# Minibinder substitutions against a DUF6306 domain-containing protein

The target is a DUF6306 domain-containing protein from Hyphomicrobiales.

Target sequence: MTEPDEPIEVSSPVCYAQEFEDYNRPAPLPAAELAGFLNVLLESERAGARVLARWCHEAGPDAGVGADTLAAVRDDEARYCAGLTEHLTRLGAEPSHVTGRFYDKAMTIAAWPDRLRFLDKGQSWVAREIRDKLPRIEDTALKAFLQEMLERHEHNLKLCAV

Starting minibinder: MRWVRFSFKRDDTDDNFEEDVKILLKIYGLNPDGSSSTDAADFIYIAVDGDDTVTFYFNLGSSDISIRDLAYFLDDFDFFRRR

Predicted starting complex, target first:
Amino acid sequence: MTEPDEPIEVSSPVCYAQEFEDYNRPAPLPAAELAGFLNVLLESERAGARVLARWCHEAGPDAGVGADTLAAVRDDEARYCAGLTEHLTRLGAEPSHVTGRFYDKAMTIAAWPDRLRFLDKGQSWVAREIRDKLPRIEDTALKAFLQEMLERHEHNLKLCAV
Amino acid sequence: MRWVRFSFKRDDTDDNFEEDVKILLKIYGLNPDGSSSTDAADFIYIAVDGDDTVTFYFNLGSSDISIRDLAYFLDDFDFFRRR
């Protein structure tokens, strides 16, 4: 997981920042960086979807949320796995076959409050990553897909709030 | 042969079988609706035989699914269907 870049504009002279209103606008992601970003998302969504598939089976009164809520989040994340794969392929990139590390960590958690907290952390991370990269994405169809993905993650965070 | 097969006994009390398969296909990047370049029918075929035996046939020659993905698919499917 890469740390966030420093705000690039902090290093710029203040007077030049005022004269170049858009100099702080991020450049479009180069193709290799875009593919890497989409594959990180794919690996993360795959991990989340796989975890939720198993947790939905286990959900009962102690889960703190209903099984239907967990299934709805699972369905969203599976849909984004398919969508990310399709966009990666369309853009000429190789979709990752890796399940992200979220899976291994999540499967060690037994208590439902801790599971939901860890899910919240993962979904929040995905939402932040999309939000941060979205201005650097020019492809119209991909931008629309990621915008919907972001909105759904924000929605699902509210549904699973404990 | 580029196709591998796996058989399971279908549990008649599991009304979610088709939806479970569709979810798992999506997780591994396949489109169950046949749209676009990732039509699931090119990569998996499912047969129901006799006494509710379900057989999956996977096309391992495809670049869109790997032996690792197949192992995870089958493992998830087995847990997905348990009580």

Every structure and binding effect described here is computed, and none is measured.

## Lys26 to Trp, Asp69 to Asn and Asp75 to Arg

Together, these binder substitutions are predicted to be harmless, with no clear gain. In the binder's first helix, Lys26 rests against the target's Ala78 and Ala82. Trp keeps the backbone hydrogen bond to Ala82 and lies across target Asp75, Ala78 and Arg79. In the second helix, Asn69 gives up the hydrogen bond to target His97, and Arg75 cannot replace the salt bridge to target Arg54.

The binder shifts, gaining a salt bridge from its Arg68 to target Glu94 but losing the one from its Asp76 to target Arg54. Gains and losses may roughly cancel. The starting design remains the running best.

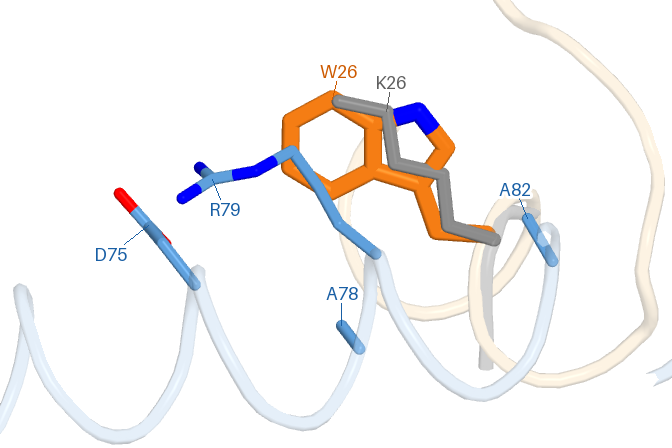
Lys26 to Trp near target Asp75, Ala78, Arg79 and Ala82, with the old side chain in gray, the new one in orange and target residues in blue. Each close-up shows one of several predicted models, with close polar atoms joined by dashes; only those that persist from model to model count as bonds in the text.

## Arg82 to Lys

This substitution is predicted to be harmful. Arg82, in the binder's second helix, has no stable contact with the target, and Lys keeps its charge. Even so, the variant cannot be placed on the target with confidence, which the contacts do not explain.

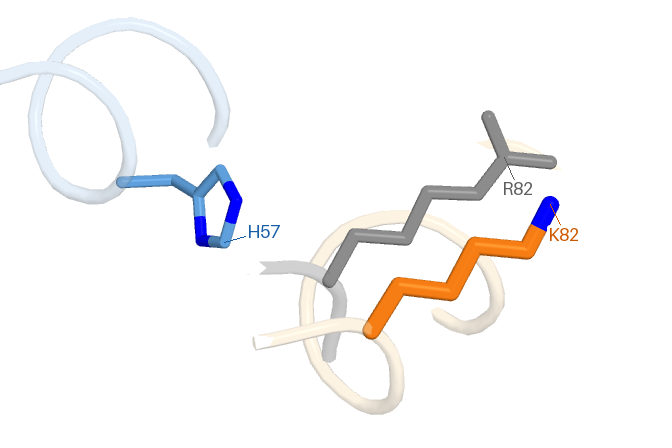
Arg82 to Lys near target His57, with the variant overlaid on the earlier design's pose.

## Ser37 to Asp

Asp at this binder loop position is predicted to be harmful. Ser37 makes no lasting contact with the target, yet the variant's binding mode is uncertain. The added charge might disturb the loop, but no lost contact accounts for the result.

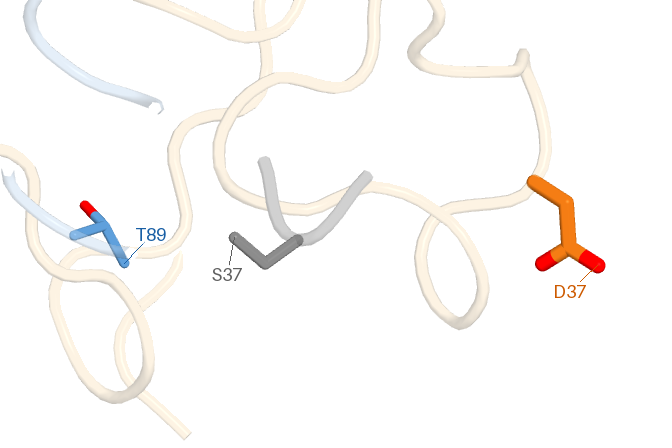
Ser37 to Asp near target Thr89, with the variant overlaid on the earlier design's pose.

## Ile23 to Gln, Ser66 to Gly and Asp75 to Trp

The combination is predicted to be harmful, and it yields no reliable pose. Gln puts a polar group where the binder's Ile23 lies against target Arg74, Asp75 and Ala78. Gly may loosen the binder loop that brushes target His97, and Trp removes the acid paired with target Arg54. Any of these could contribute.

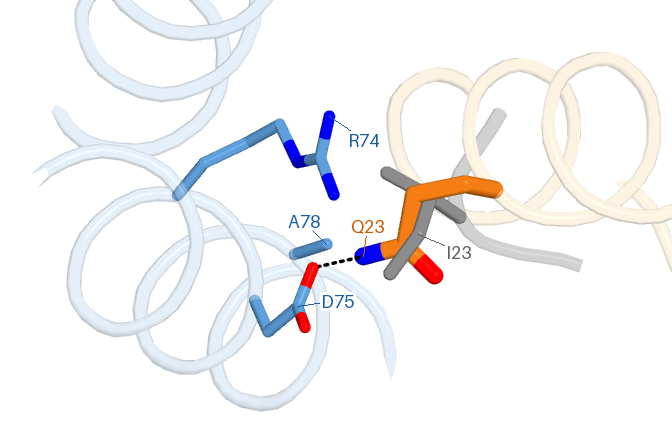
Ile23 to Gln beside target Arg74, Asp75 and Ala78.

## Phe79 to Tyr

This single substitution is predicted to be very helpful. In the binder's second helix, Phe79 leans on the target's Arg54. Tyr keeps that contact, and its hydroxyl adds a hydrogen bond to target Glu58. The likely advantage is that the same ring still covers the arginine while now reaching a polar partner one helical turn along. The variant becomes the running best, and Tyr79 is carried forward.

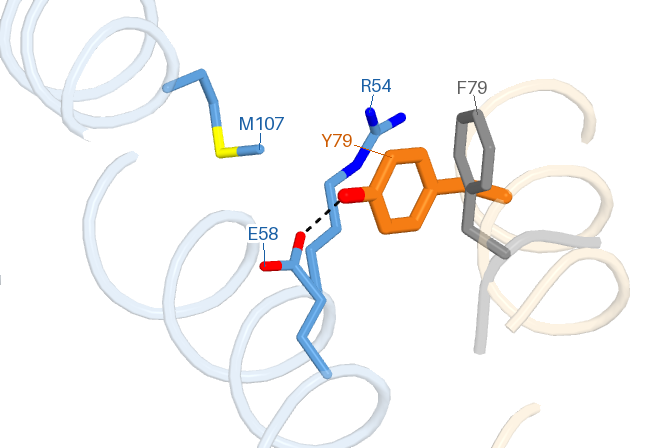
Phe79 to Tyr with target Arg54, Glu58 and Met107.

## Arg68 to Val, Asp69 to Tyr and Asp76 to Glu

These substitutions in the binder's second helix are predicted to be harmful. Val68 still touches target His97, as Arg did. Tyr69 trades the hydrogen bond to His97 for bonds to target Arg46 and the backbone of target Ser96. Glu76 keeps the salt bridges to target Arg50 and Arg54.

The losses lie elsewhere on the helix: binder Tyr72 leaves target Arg50, binder Asp75 leaves target Arg54, and binder Tyr79 no longer bonds to target Glu58. The larger side chains at 69 and 76 may displace the helix enough to outweigh the new bonds.

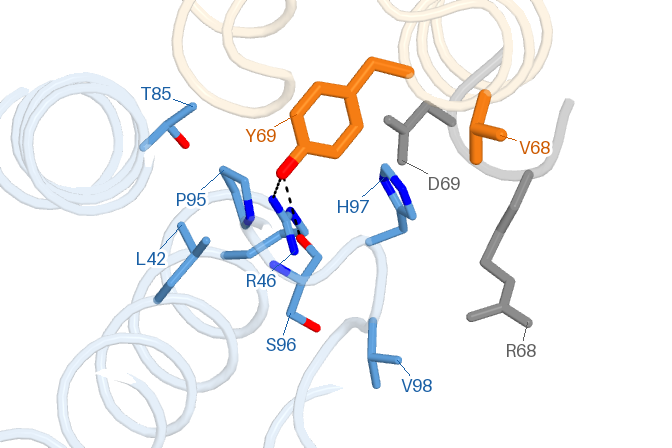
Asp69 to Tyr and Arg68 to Val, with target residues including Arg46, Ser96 and His97.

## Ile23 to Phe, Tyr72 to Glu and Phe80 to Ile

This variant is also predicted to be harmful. Binder Phe23 reaches target Ala53 but leaves target Asp75. Glu72 adds a salt bridge to target Arg50, against which the Tyr ring rested. The binder's Phe80 spans target Ala53, Arg54 and His57 in the running best, whereas Ile reaches only Ala53.

Hydrogen bonds from binder Asp20 to target His57 and from binder Asp69 to target His97 also disappear, and binder Asp64 approaches the like-charged target Glu94. The new salt bridge apparently cannot make up for these changes.

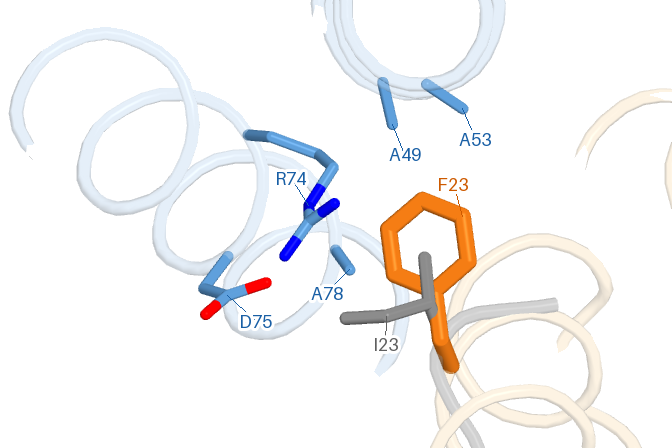
Ile23 to Phe among target Ala49, Ala53, Arg74, Asp75 and Ala78.

## Asn16 to Phe, Glu19 to Asp and Asp33 to Glu

The set is predicted to be very harmful. In the binder's first helix, Asn16 only grazes target His57, and Glu19 sits near the like-charged target Asp75. Binder loop residue Asp33 has no persistent contact. The variant has no dependable pose, and these sparse contacts do not explain so large a loss.

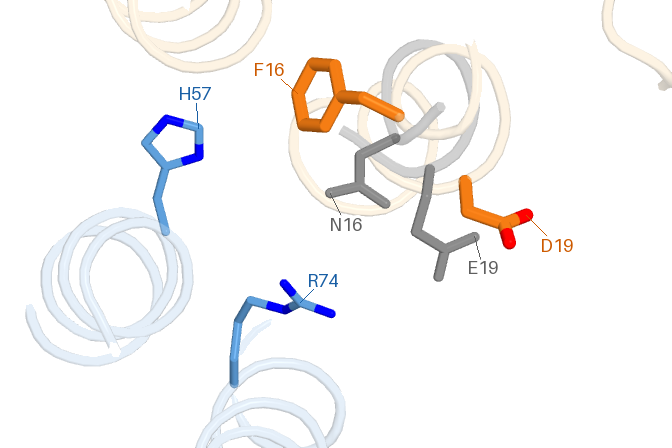
Glu19 to Asp and Asn16 to Phe near target His57 and Arg74.

## Ile23 to Val

Shortening this binder side chain is predicted to be harmless. Val keeps the contact with target Arg74 but no longer reaches target Asp75 or Ala78, which suggests that the extra reach of Ile matters little. With no clear gain, the running best keeps Ile23.

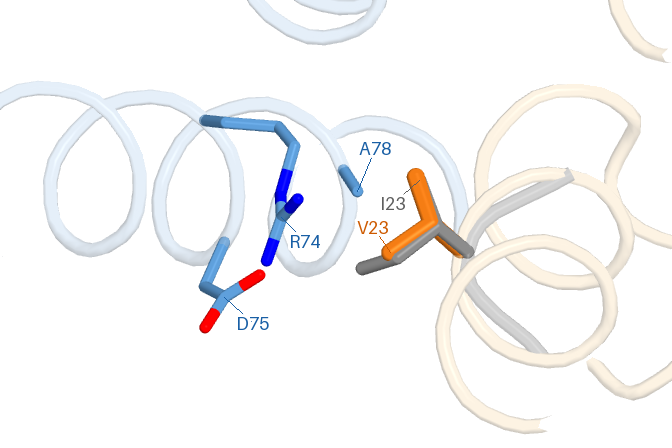
Ile23 to Val beside target Arg74, Asp75 and Ala78.

## Ile23 to Ala, Tyr79 to Met and Phe80 to Met

In combination, these are predicted to be harmful. Binder Ala23, like Val, touches only target Arg74. Met79 stays against target Arg54 but cannot make the hydrogen bond to target Glu58. Met80 keeps target Ala53 and His57, adding a hydrogen bond to His57 that involves the backbone, but leaves Arg54. Binder Asp20 gains a salt bridge to target Arg74.

Losing the Tyr hydroxyl is a plausible cause, given the effect of adding it, although the other substitutions may share the cost.

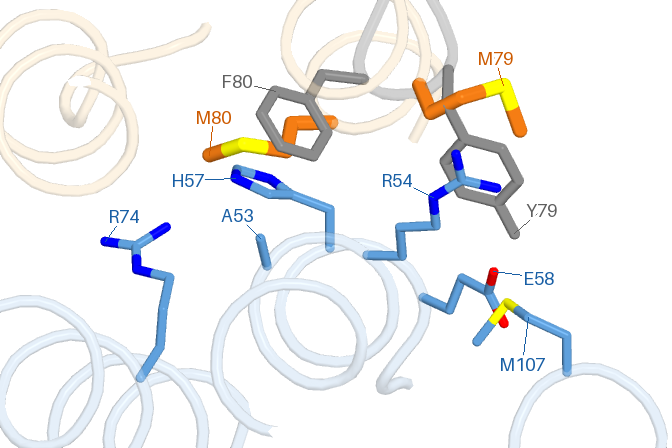
Phe80 to Met and Tyr79 to Met, with target residues including Ala53, Arg54, His57 and Glu58.

## Asp64 to Val, Ser66 to Ile and Phe80 to Ile

These substitutions are predicted to be very harmful, leaving the binder's placement uncertain. In the binder loop before the second helix, Asp64 skims target His97 and Ser66 rests against it. Branched, nonpolar side chains may suit this loop poorly. Ile80 again removes the ring that covers target Ala53, Arg54 and His57, but its effect cannot be separated from the loop changes.

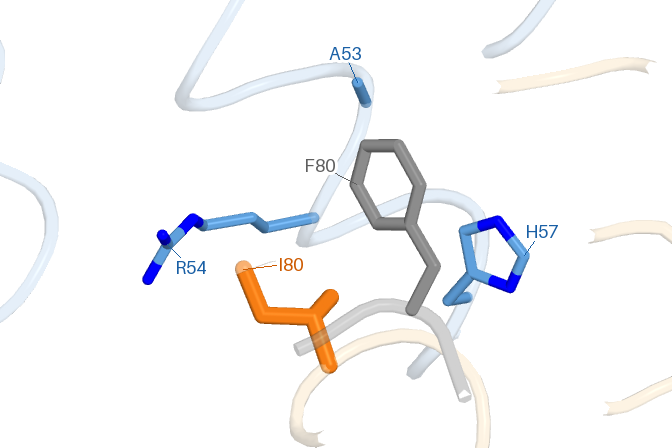
Phe80 to Ile near target Ala53, Arg54 and His57, with the variant overlaid on the earlier design's pose.

## Pro32 to Lys, Ser66 to Lys and Phe80 to Arg

Adding these positive charges to the binder is predicted to be very harmful. Lys32 touches target Glu86, where Pro had no regular contact, and Lys66 takes over the contact of Ser with target His97. Arg80 keeps target His57, loses target Ala53 and Arg54, and comes close to target Arg74. The backbone hydrogen bond from binder Lys26 to target Ala82 also goes.

Repulsion from an arginine-rich surface is a reasonable inference, though removing the proline could also unsettle its loop.

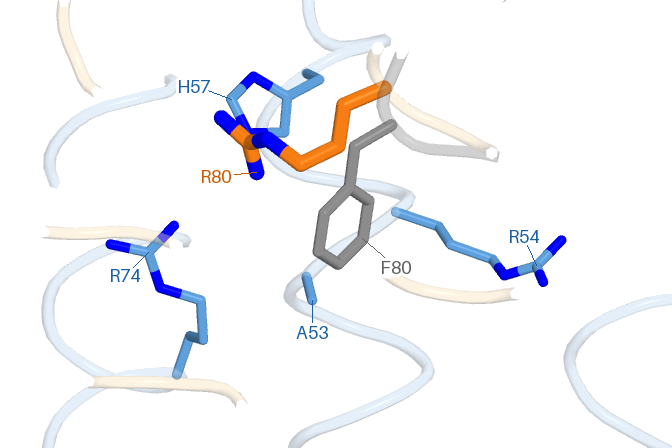
Phe80 to Arg among target Ala53, Arg54, His57 and Arg74.

## Ser66 to His, Asp69 to Tyr and Tyr79 to Trp

This combination is likewise predicted to be very harmful. Binder His66 loses the contact that Ser has with target His97, while Tyr69 touches His97 without the hydrogen bond that Asp makes. Trp79 lies on target Arg54 and His57 but does not bond to target Glu58. The larger rings apparently fail to compensate for the lost hydrogen bonds, although no single substitution is isolated.

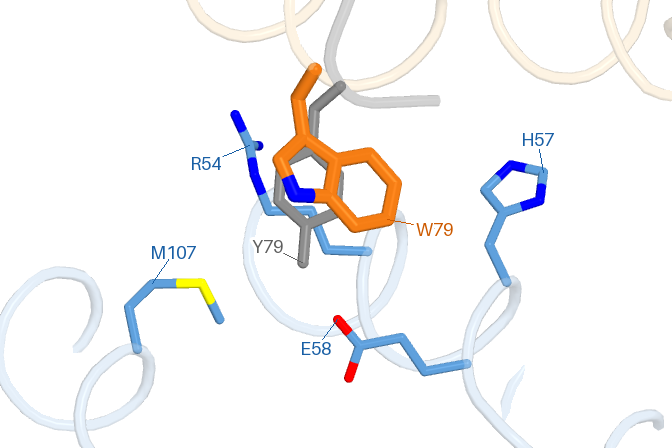
Tyr79 to Trp with target Arg54, His57, Glu58 and Met107.

## Lys26 to Gln, Thr53 to Ile and Ile65 to Val

Jointly, these are predicted to be helpful. Binder Gln26 keeps the same contacts with target Ala78 and Ala82, including the backbone hydrogen bond. Neither position 53, in the binder's third strand, nor position 65, in a loop, engages the target before or after.

The contacts at these positions do not explain the gain. Removing a positive charge near target Arg79 may help, as may Ile, which generally suits a strand. The variant becomes the running best, with all three substitutions carried forward.

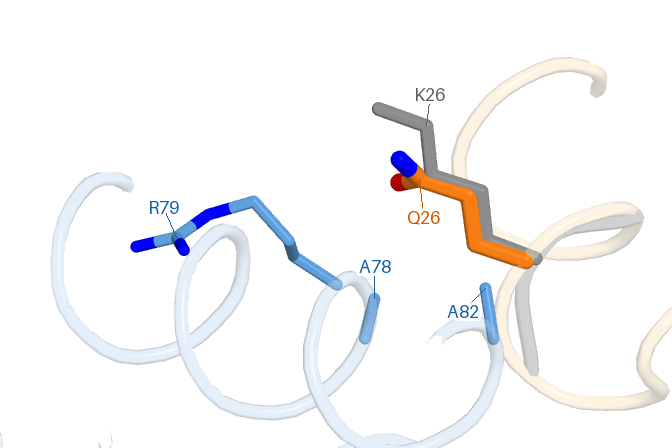
Lys26 to Gln beside target Ala78, Arg79 and Ala82.

## Glu19 to Asp

On its own, this substitution is predicted to be harmful. In the updated running best, binder Glu19 lies along target Arg74 and forms a salt bridge with it. Asp has the same charge but makes no lasting contact, probably because it is one methylene too short. Glu19 stays.

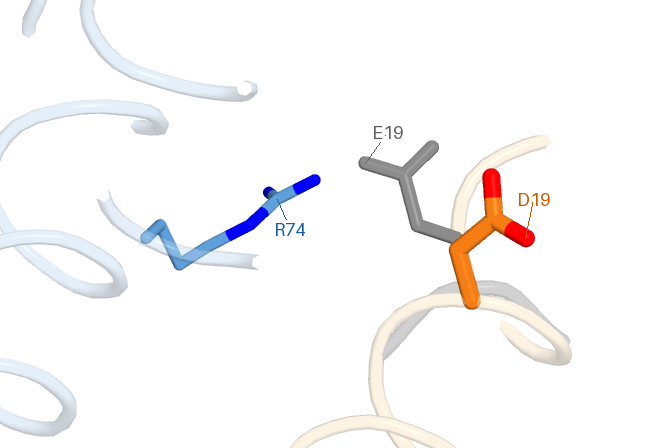
Glu19 to Asp near target Arg74.

## What the target wants from a binder

The best design overall carries Lys26 to Gln, Thr53 to Ile, Ile65 to Val and Phe79 to Tyr. It is predicted to bind far better than the start, with a confidently modelled interface.

Final minibinder: MRWVRFSFKRDDTDDNFEEDVKILLQIYGLNPDGSSSTDAADFIYIAVDGDDIVTFYFNLGSSDVSIRDLAYFLDDFDYFRRR

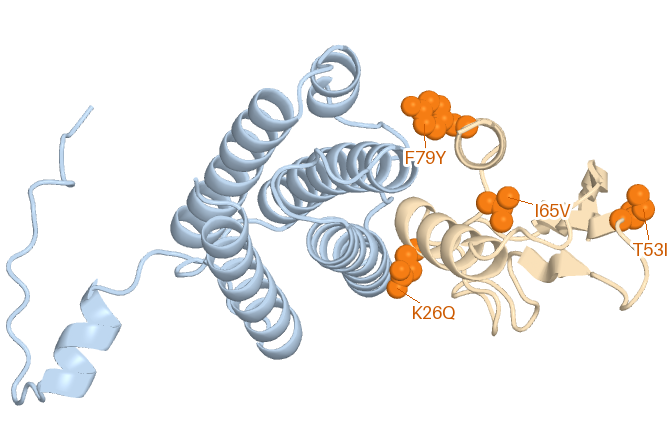
The final complex, with the target in pale blue, the binder in pale orange and side chains that differ from the start as orange spheres.

The predictions favor a binder whose two helices meet the target's arginines with rings and acids. The clearest preference is Tyr at binder position 79, covering target Arg54 and bonding to target Glu58. Next to it, Phe80 spans target Ala53, Arg54 and His57. Every variant replacing Phe80 fares worse, though each has other substitutions too.

Among the binder's acids, position 19 favors the reach of Glu toward target Arg74. Asp76 pairs with target Arg50 and Arg54, Asp75 with Arg54, and Asp69 bonds to target His97. Asp69 and Asp75 appear replaceable when other contacts compensate.

In the binder's first helix, Ile or Val suits position 23 against target Arg74, and neutral Gln26 fits beside target Ala78 and Ala82. Binder Ile27 and Tyr28 meet target Arg46 and Arg50, but are untested by substitution.

The predictions argue against losing the Tyr79 hydroxyl or shortening Glu19. On the weaker evidence of combined substitutions, they also disfavor positive charge at binder position 80 and bulky side chains at 66 and 69. Positions without target contacts still call for care, since single substitutions at binder Ser37 and Arg82 are both predicted to be harmful.